The starting design was a 70-residue minibinder of three helices, modelled against a glyoxalase from Bacillota.

Target sequence: MYDKLTIKAFLDNQLKLFPEKVAEDEQEAAEFLEDVCATVCKNKKEVMEYLEDAMDISGMSEEEILSSEEVFAIGDGRYLIVEG

Starting binder sequence: SLSPAEILRERRITFIIYAMVFRVYKAARKKRPLGGGRQEELNRDKEELLGQFTEEELDAMVARRKRRRQ

This is the structural model for those sequences.
Amino acid sequence: MYDKLTIKAFLDNQLKLFPEKVAEDEQEAAEFLEDVCATVCKNKKEVMEYLEDAMDISGMSEEEILSSEEVFAIGDGRYLIVEG
Amino acid sequence: SLSPAEILRERRITFIIYAMVFRVYKAARKKRPLGGGRQEELNRDKEELLGQFTEEELDAMVARRKRRRQ
Repeated sequence: MYDKLTIKAFLDNQLKLFPEKVAEDEQEAAEFLEDVCATVCKNKKEVMEYLEDAMDISGMSEEEILSSEEVFAIGDGRYLIVEG
Repeated sequence: SLSPAEILRERRITFIIYAMVFRVYKAARKKRPLGGGRQEELNRDKEELLGQFTEEELDAMVARRKRRRQ
């Protein structure tokens, strides 16, 4: 279950990761995030810990990681990770 | 040009296929690099997966996503 801020962050910024829209409204965005098991991290430390386990971040600075296509700033200090 | 029904079908297929691509990625044991041209990789993998299905199979996938809660 994703809160409204998280859903909106993905809906508004999905073209950062996808070459075309995958979701047209908040309902579709919530469904997509559930389908891909997207992760919400409460702060930058959690983002680093999660991605170190889930992906290859060798040689990347914190700034590079946080600005990557798979990382969405929710706007309240949290981050949404849509990774695979 | 596409009719409204065809546009809706294409959108639903796009949703389903990208979700499948990500489920395949998560099931793989190898870690993928973060960033670095993700859009091109996603488009390629989406097109490859899409090409594995007939029109009838795609229609069945769209039909199965239809919500039947009760």

None of these binders was made or assayed, and every structure and binding effect described here is a computed prediction.

The binder's first helix lay across a hydrophobic patch rimmed with acidic residues. Its Phe15, Tyr18 and Ala19 met target Phe32, while Tyr18 and Phe22 met target Phe18. Around them, binder Arg11, Arg23 and Lys26 formed salt bridges with the rim. In the following loop, binder Leu34 nestled among target Leu51, Met55, Ile57, Met60 and Ile65. The second helix brought Arg38, Gln39 and Leu42 against target Leu17, and the third reached target Asp35 through Arg65.

## Variant 1: N43K and R65Q

With N43K in the second helix and R65Q in the third, predicted binding was stronger than for the starting design. Binder Asn43 had only grazed target Pro19, whereas the longer lysine rested against it and brought a positive charge near target Glu20. Binder Gln65 gave up the salt bridge to target Asp35. The lysine may have outweighed that loss, but neither replacement was tried alone. Both were carried forward in the running best.

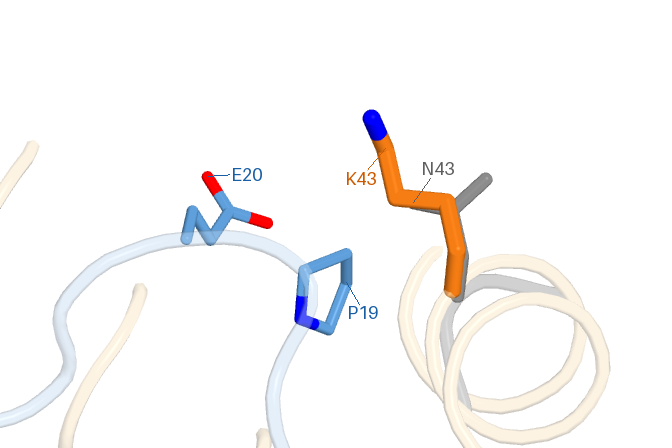
N43K beside target Pro19 and Glu20, with the old side chain gray, the new one orange and the target residues blue. Only one of the repeated predictions is pictured each time, with dashes for its possible hydrogen bonds; the discussion ignores those that don't recur across predictions.

## Variant 2: Y18E and L34N

Combining Y18E in the first helix with L34N in the loop was predicted to be severely damaging. Binder Tyr18 had lain against target Phe18, Val22 and Phe32 and hydrogen-bonded to Glu20, while binder Leu34 had occupied the pocket around target Ile57. The variant could not be placed reliably on the target. Polar groups probably suited these greasy sites poorly, and the glutamate may also have repelled target Glu20.

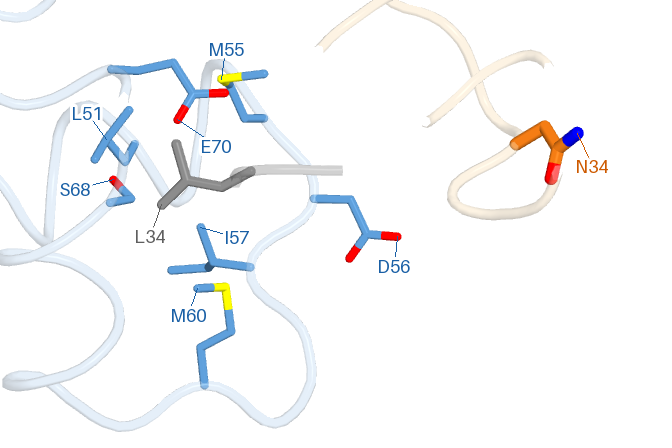
L34N laid onto the earlier design's pose, among target Leu51, Met55, Ile57 and Met60.

## Variant 3: F22I and R69M

The pair F22I and R69M was predicted to be advantageous and entered the running best. In the first helix, binder Ile22 kept the contacts with target Phe18 and Val36 and reached Phe32, while letting go of target Leu17 and the C-terminal residues. In the third, binder Met69 lay against target Glu31 as the arginine had. A compact branched side chain may have fitted the hydrophobic patch better, although the gain could have come from either replacement.

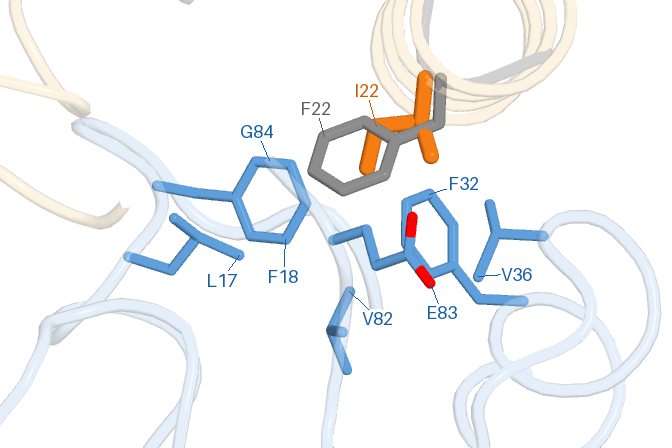
F22I with target Phe18, Phe32, Val36 and their neighbours.

## Variant 4: R11Y and K31N

Predicted binding was weaker with R11Y and K31N, and neither was kept. Early in the first helix, tyrosine reduced the salt bridge with target Glu24 to a glancing touch. In the loop, binder Lys31 had hydrogen-bonded to the backbone of target Glu52 and leaned on Met55 and Asp56, but the shorter asparagine found no lasting partner. Removing positive charge opposite an acidic surface plausibly added to the cost.

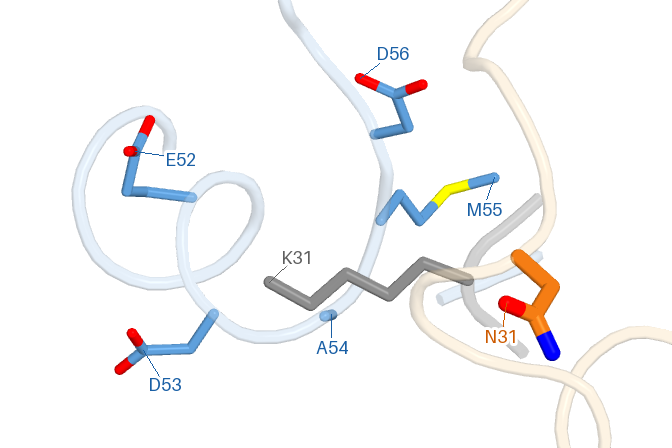
K31N beside the target stretch from Glu52 to Asp56.

## Variant 5: R12L

The single replacement R12L, in the first helix, made predicted binding stronger and was carried forward. Neither arginine nor leucine engaged the target consistently, so direct contacts did not explain the gain. Elsewhere, binder Gln65 acquired a hydrogen bond to target Glu31, and binder Arg68 settled against the same residue. Leucine may have acted indirectly, through the arrangement of the binder's own helices.

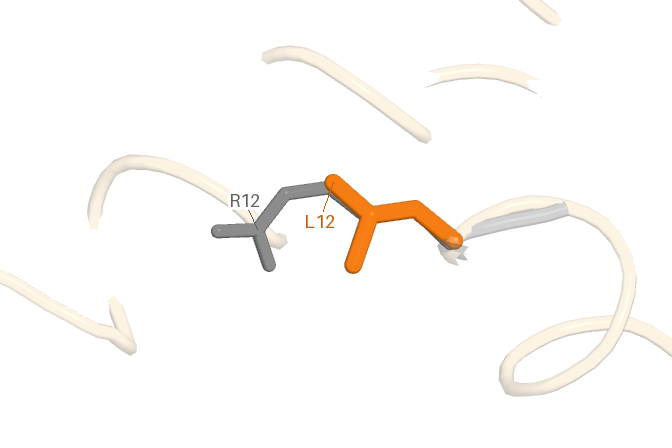
R12L, with no target residue near enough to be drawn.

## Variant 6: F15R and G35S

Together, F15R and G35S were predicted to be damaging. Binder Arg15 stayed against target Phe32 and even formed salt bridges with Glu28 and Glu31. In the binder's loop, Ser35 lost the glycine's backbone hydrogen bond to target Glu70, and neighbouring Gly36 lost its bond to target Glu69. The new charge pairs apparently could not make up for the missing aromatic ring, the disturbed loop, or both.

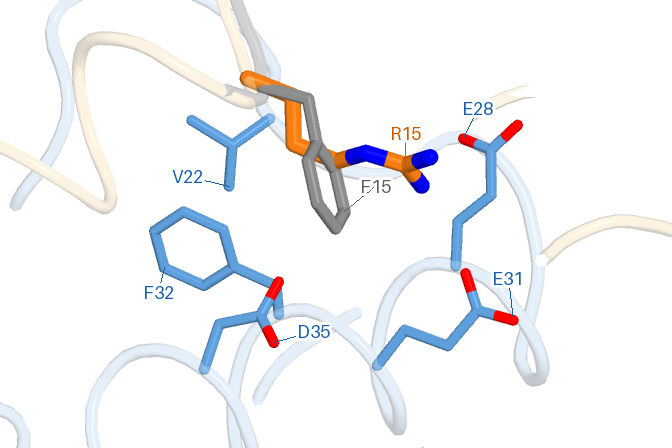
F15R among target Val22, Glu28, Glu31, Phe32 and Asp35.

## Variant 7: A19E and R23K

When the first helix took A19E and R23K, predicted binding was far weaker, and no dependable model of the complex emerged. Binder Ala19 had sat against target Phe32, while binder Arg23 had only skimmed target Asp35. Since lysine preserved the charge of a marginal contact, the likelier cause was the glutamate, larger than alanine and charged, at a hydrophobic site.

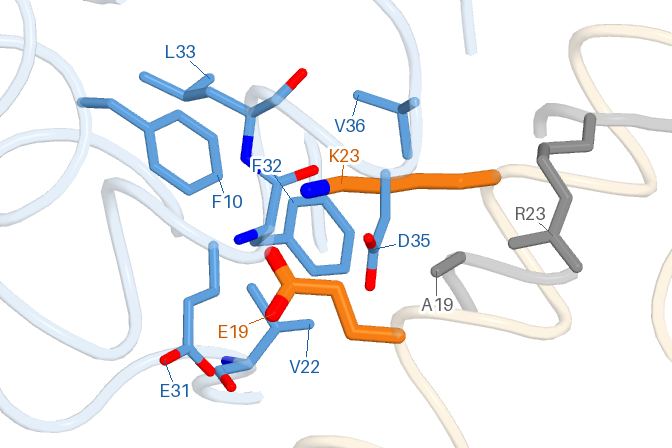
A19E and R23K laid onto the earlier design's pose, near target Phe32, Asp35 and Val36.

## Variant 8: I22M and R38H

I22M with R38H was predicted to be tolerated, and the running best stood. Binder Met22 preserved the contacts with target Phe18, Val36 and Glu83 and added Val82. At the start of the second helix, His38 lost the arginine's packing and its salt bridge to target Glu70, but retained the backbone hydrogen bond to Glu69. Either that side chain contributed little or gains elsewhere offset its loss.

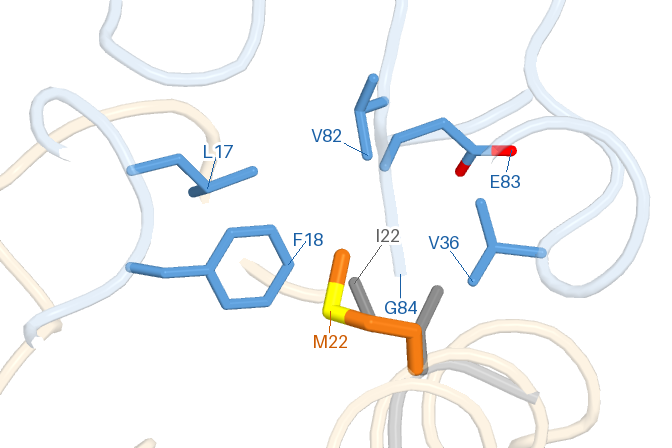
I22M with target Phe18, Val36, Val82 and Glu83.

## Variant 9: M69Y

M69Y left predicted binding essentially unchanged and was not adopted. Near the end of the binder's third helix, methionine had touched target Glu28 and made a backbone hydrogen bond to Gln27. Tyrosine spread across target Gln27, Glu28 and Glu31 without that bond. Covering more of this polar edge seemed to offer little.

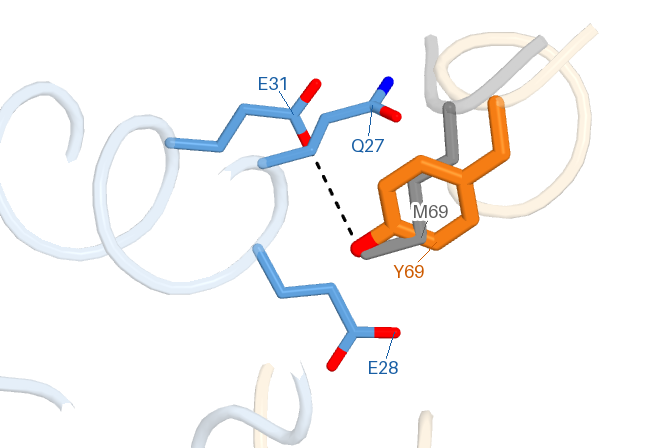
M69Y against target Gln27, Glu28 and Glu31.

## Variant 10: Q70N

Shortening the binder's last residue with Q70N was predicted to be neutral. Glutamine and asparagine alike merely brushed target Gln27, so trading one amide for the other probably put little at stake.

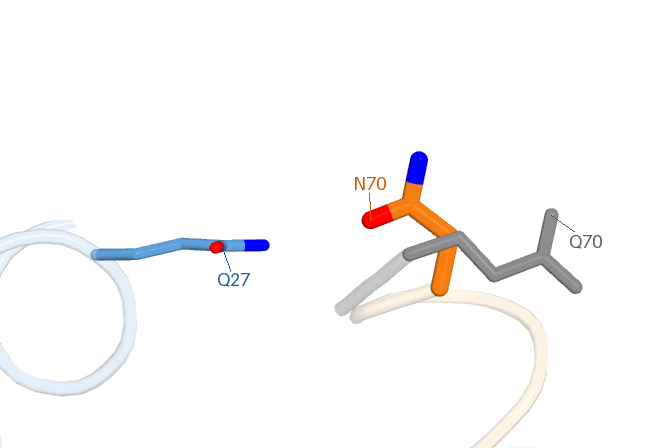
Q70N beside target Gln27.

## Variant 11: R11L and L34F

R11L and L34F were jointly predicted to be highly damaging, leaving the binder without a credible position on the target. Leucine could not reproduce the salt bridges from binder Arg11 to target Glu24 and Glu28. Phenylalanine kept loop position 34 hydrophobic, but its rigid ring may have been too bulky for the pocket. The share of each replacement remained unresolved.

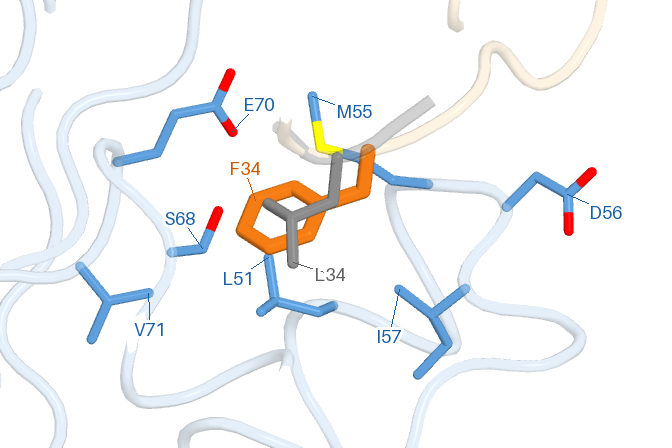
L34F among target Leu51, Met55, Ile57, Ser68 and Val71.

## Variant 12: R38H and M69T

Predicted binding held steady with R38H and M69T, and neither was carried forward. Binder His38 kept the backbone bond to target Glu69 and met Glu70 with a hydrogen bond in place of a salt bridge. Binder Thr69 made only faint contact with target Glu31. Histidine had now been tolerated alongside different partners, suggesting that arginine was not essential at position 38.

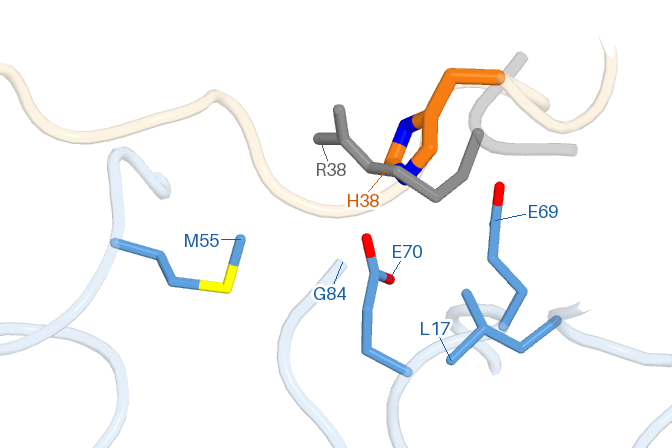
R38H with target Leu17, Glu69, Glu70 and Gly84.

## Variant 13: Q39R

On its own, Q39R in the second helix was predicted to be tolerated, without displacing the running best. Like glutamine, arginine hydrogen-bonded to the backbone of target Leu15 and Phe18, while its packing shifted toward Lys16. A long side chain able to donate those bonds appeared sufficient, whether charged or neutral.

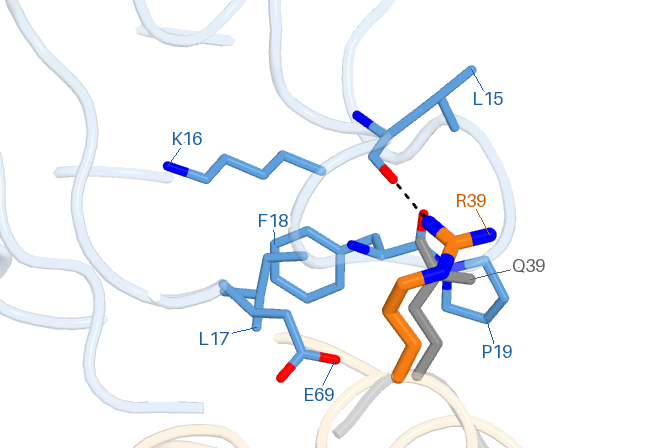
Q39R along the target stretch from Leu15 to Pro19.

## Variant 14: Y18L and L42A

Introducing Y18L and L42A weakened predicted binding. Binder Leu18 still met target Phe18 and Val22, but lost the tyrosine's reach to Pro19 and Phe32 and its hydrogen bond to Glu20. In the second helix, Ala42 scarcely reached the surface where leucine had covered target Leu17 and Phe18. The smaller side chains probably left this patch underfilled.

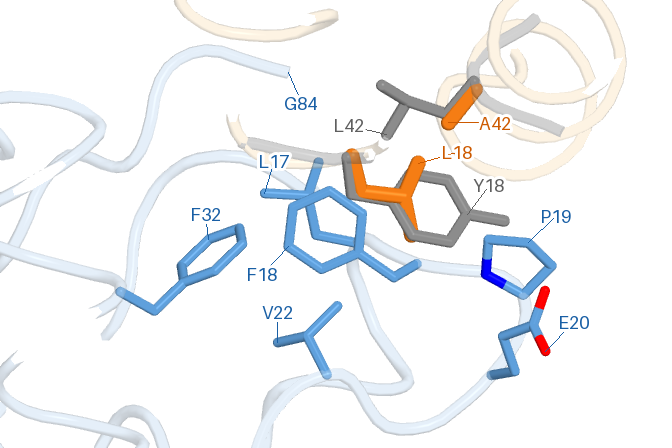
Y18L and L42A around target Leu17, Phe18, Pro19, Glu20 and Phe32.

## Variant 15: G37N and R68M

G37N and R68M made no appreciable difference to predicted binding and were set aside. At loop position 37, asparagine stayed as marginal to target Glu69 as glycine had been. In the third helix, Met68 lost the salt bridge to target Asp35 and most of the contact with Glu31, which suggested that those interactions were peripheral.

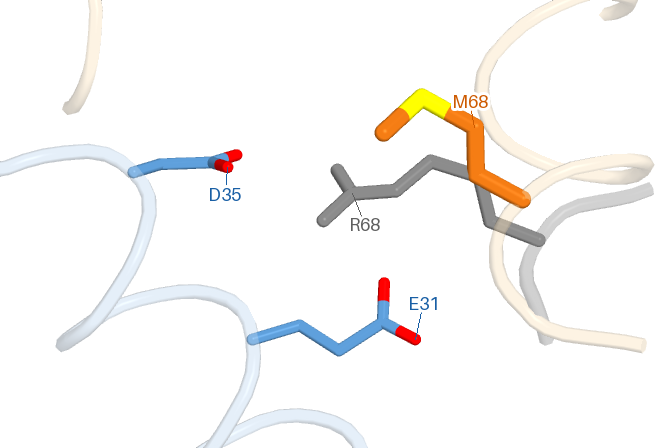
R68M opposite target Glu31 and Asp35.

## Variant 16: F15P

F15P was predicted to be damaging. Proline touched target Val22 and Phe32 but lacked the phenylalanine's contacts with Glu28 and Glu31, and binder Arg11 lost its salt bridge to target Glu24. Besides offering less surface, proline lacks the backbone NH needed for helical hydrogen bonding and may have distorted the first helix.

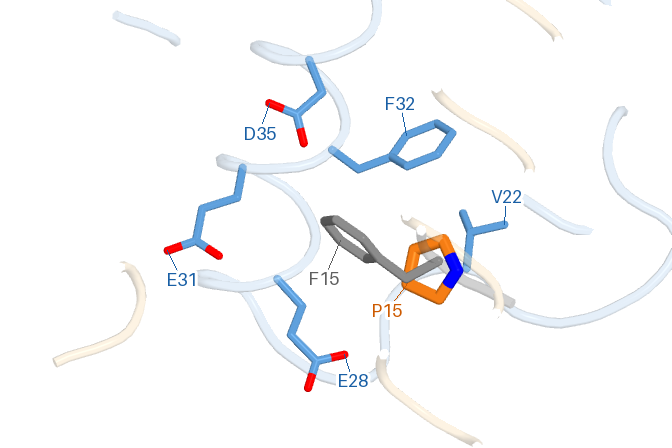
F15P with target Val22, Glu28, Glu31 and Phe32.

## Variant 17: K26T and R38D

With K26T and R38D, predicted binding was much weaker, and the binder's placement became uncertain. In the first helix, Lys26 had hydrogen-bonded to the backbone of target Val36 and Cys37, probably beyond a threonine's reach. Aspartate reversed the charge of binder position 38 beside target Glu69 and Glu70. Repulsion would explain the contrast with histidine there, although K26T may also have contributed.

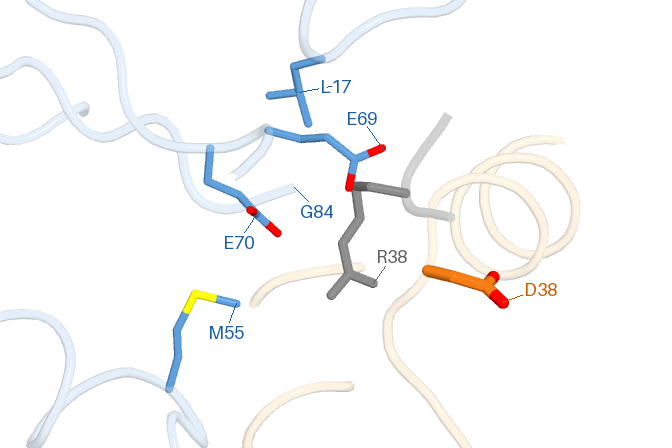
R38D laid onto the earlier design's pose, near target Leu17, Glu69 and Glu70.

## Variant 18: I22H and Q39I

The combination of I22H and Q39I gave weaker predicted binding. Binder His22 remained against target Phe18 and Val36 and hydrogen-bonded to the backbone of Glu83. Binder Ile39 touched only target Pro19 and could not bond to the backbone of Leu15 and Phe18. Either mismatch could have mattered: a polar ring on a hydrophobic patch, or a hydrocarbon where a hydrogen-bond donor had been.

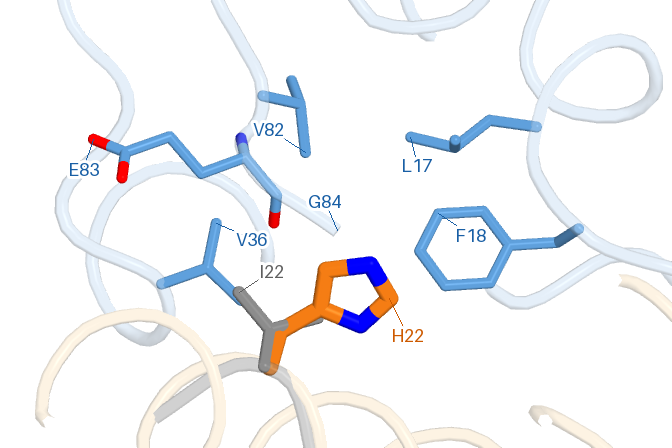
I22H with target Phe18, Val36 and Glu83.

## Variant 19: R23N

R23N in the first helix was predicted to be tolerated, leaving the running best in place. Where arginine had made only passing contact with target Asp35, asparagine hydrogen-bonded to its backbone. Such a bond may gain little over the bonds to water that it replaces.

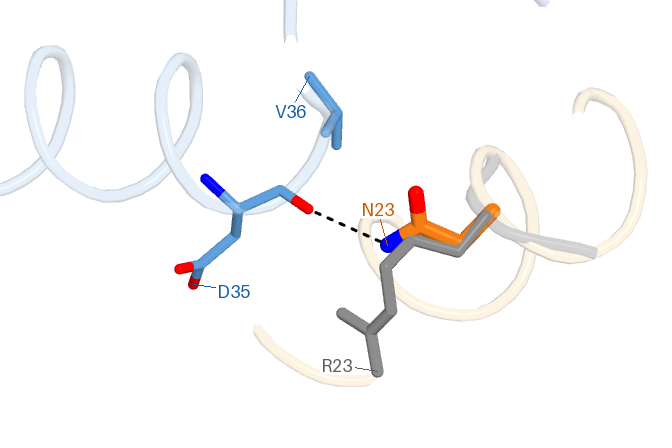
R23N beside target Asp35 and Val36.

## The best design and what the target favored

The best design overall was variant 5, which carried R12L, F22I, N43K, R65Q and R69M. Its predicted binding was far stronger than that of the starting design, and its interface was modelled with confidence.

Final binder sequence: SLSPAEILRERLITFIIYAMVIRVYKAARKKRPLGGGRQEELKRDKEELLGQFTEEELDAMVARQKRRMQ

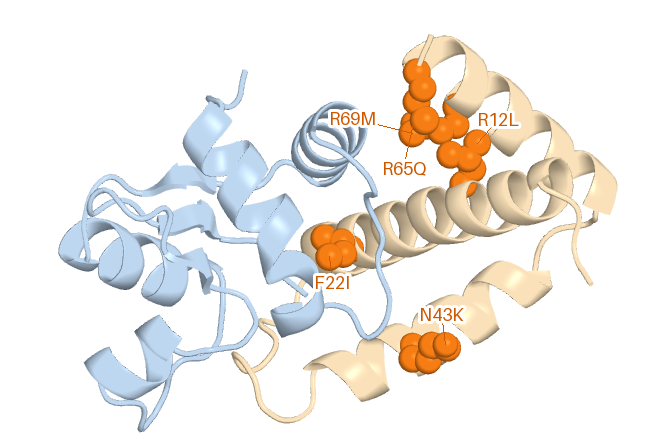
The whole final complex, with the target pale blue, the binder pale orange and the side chains that differ from the start as orange spheres.

The predictions favored a closely fitted hydrophobic centre. On the binder, that meant aromatic rings at 15 and 18, a small alanine at 19, isoleucine or methionine at 22 and leucine at 42, together covering the patch around target Phe18 and Phe32. Binder Leu34 filled a separate pocket, followed by glycines whose backbone bonded to target Glu69 and Glu70. Most of these preferences were inferred from paired replacements.

Around that centre, the predictions favored positive charges and hydrogen-bond donors: binder Arg11, Lys26, Lys31 and Lys43, arginine or histidine at 38, and glutamine or arginine at 39. Leucine was preferred to arginine at 12 despite lying off the interface, while positions 23, 37 and 68 to 70 left room for variation. The changes to avoid, on this computed evidence, were charged or polar groups in the hydrophobic sites, smaller side chains at 18 and 42, a bulky ring at 34, proline within the first helix, and acidic side chains facing the target's acidic rim.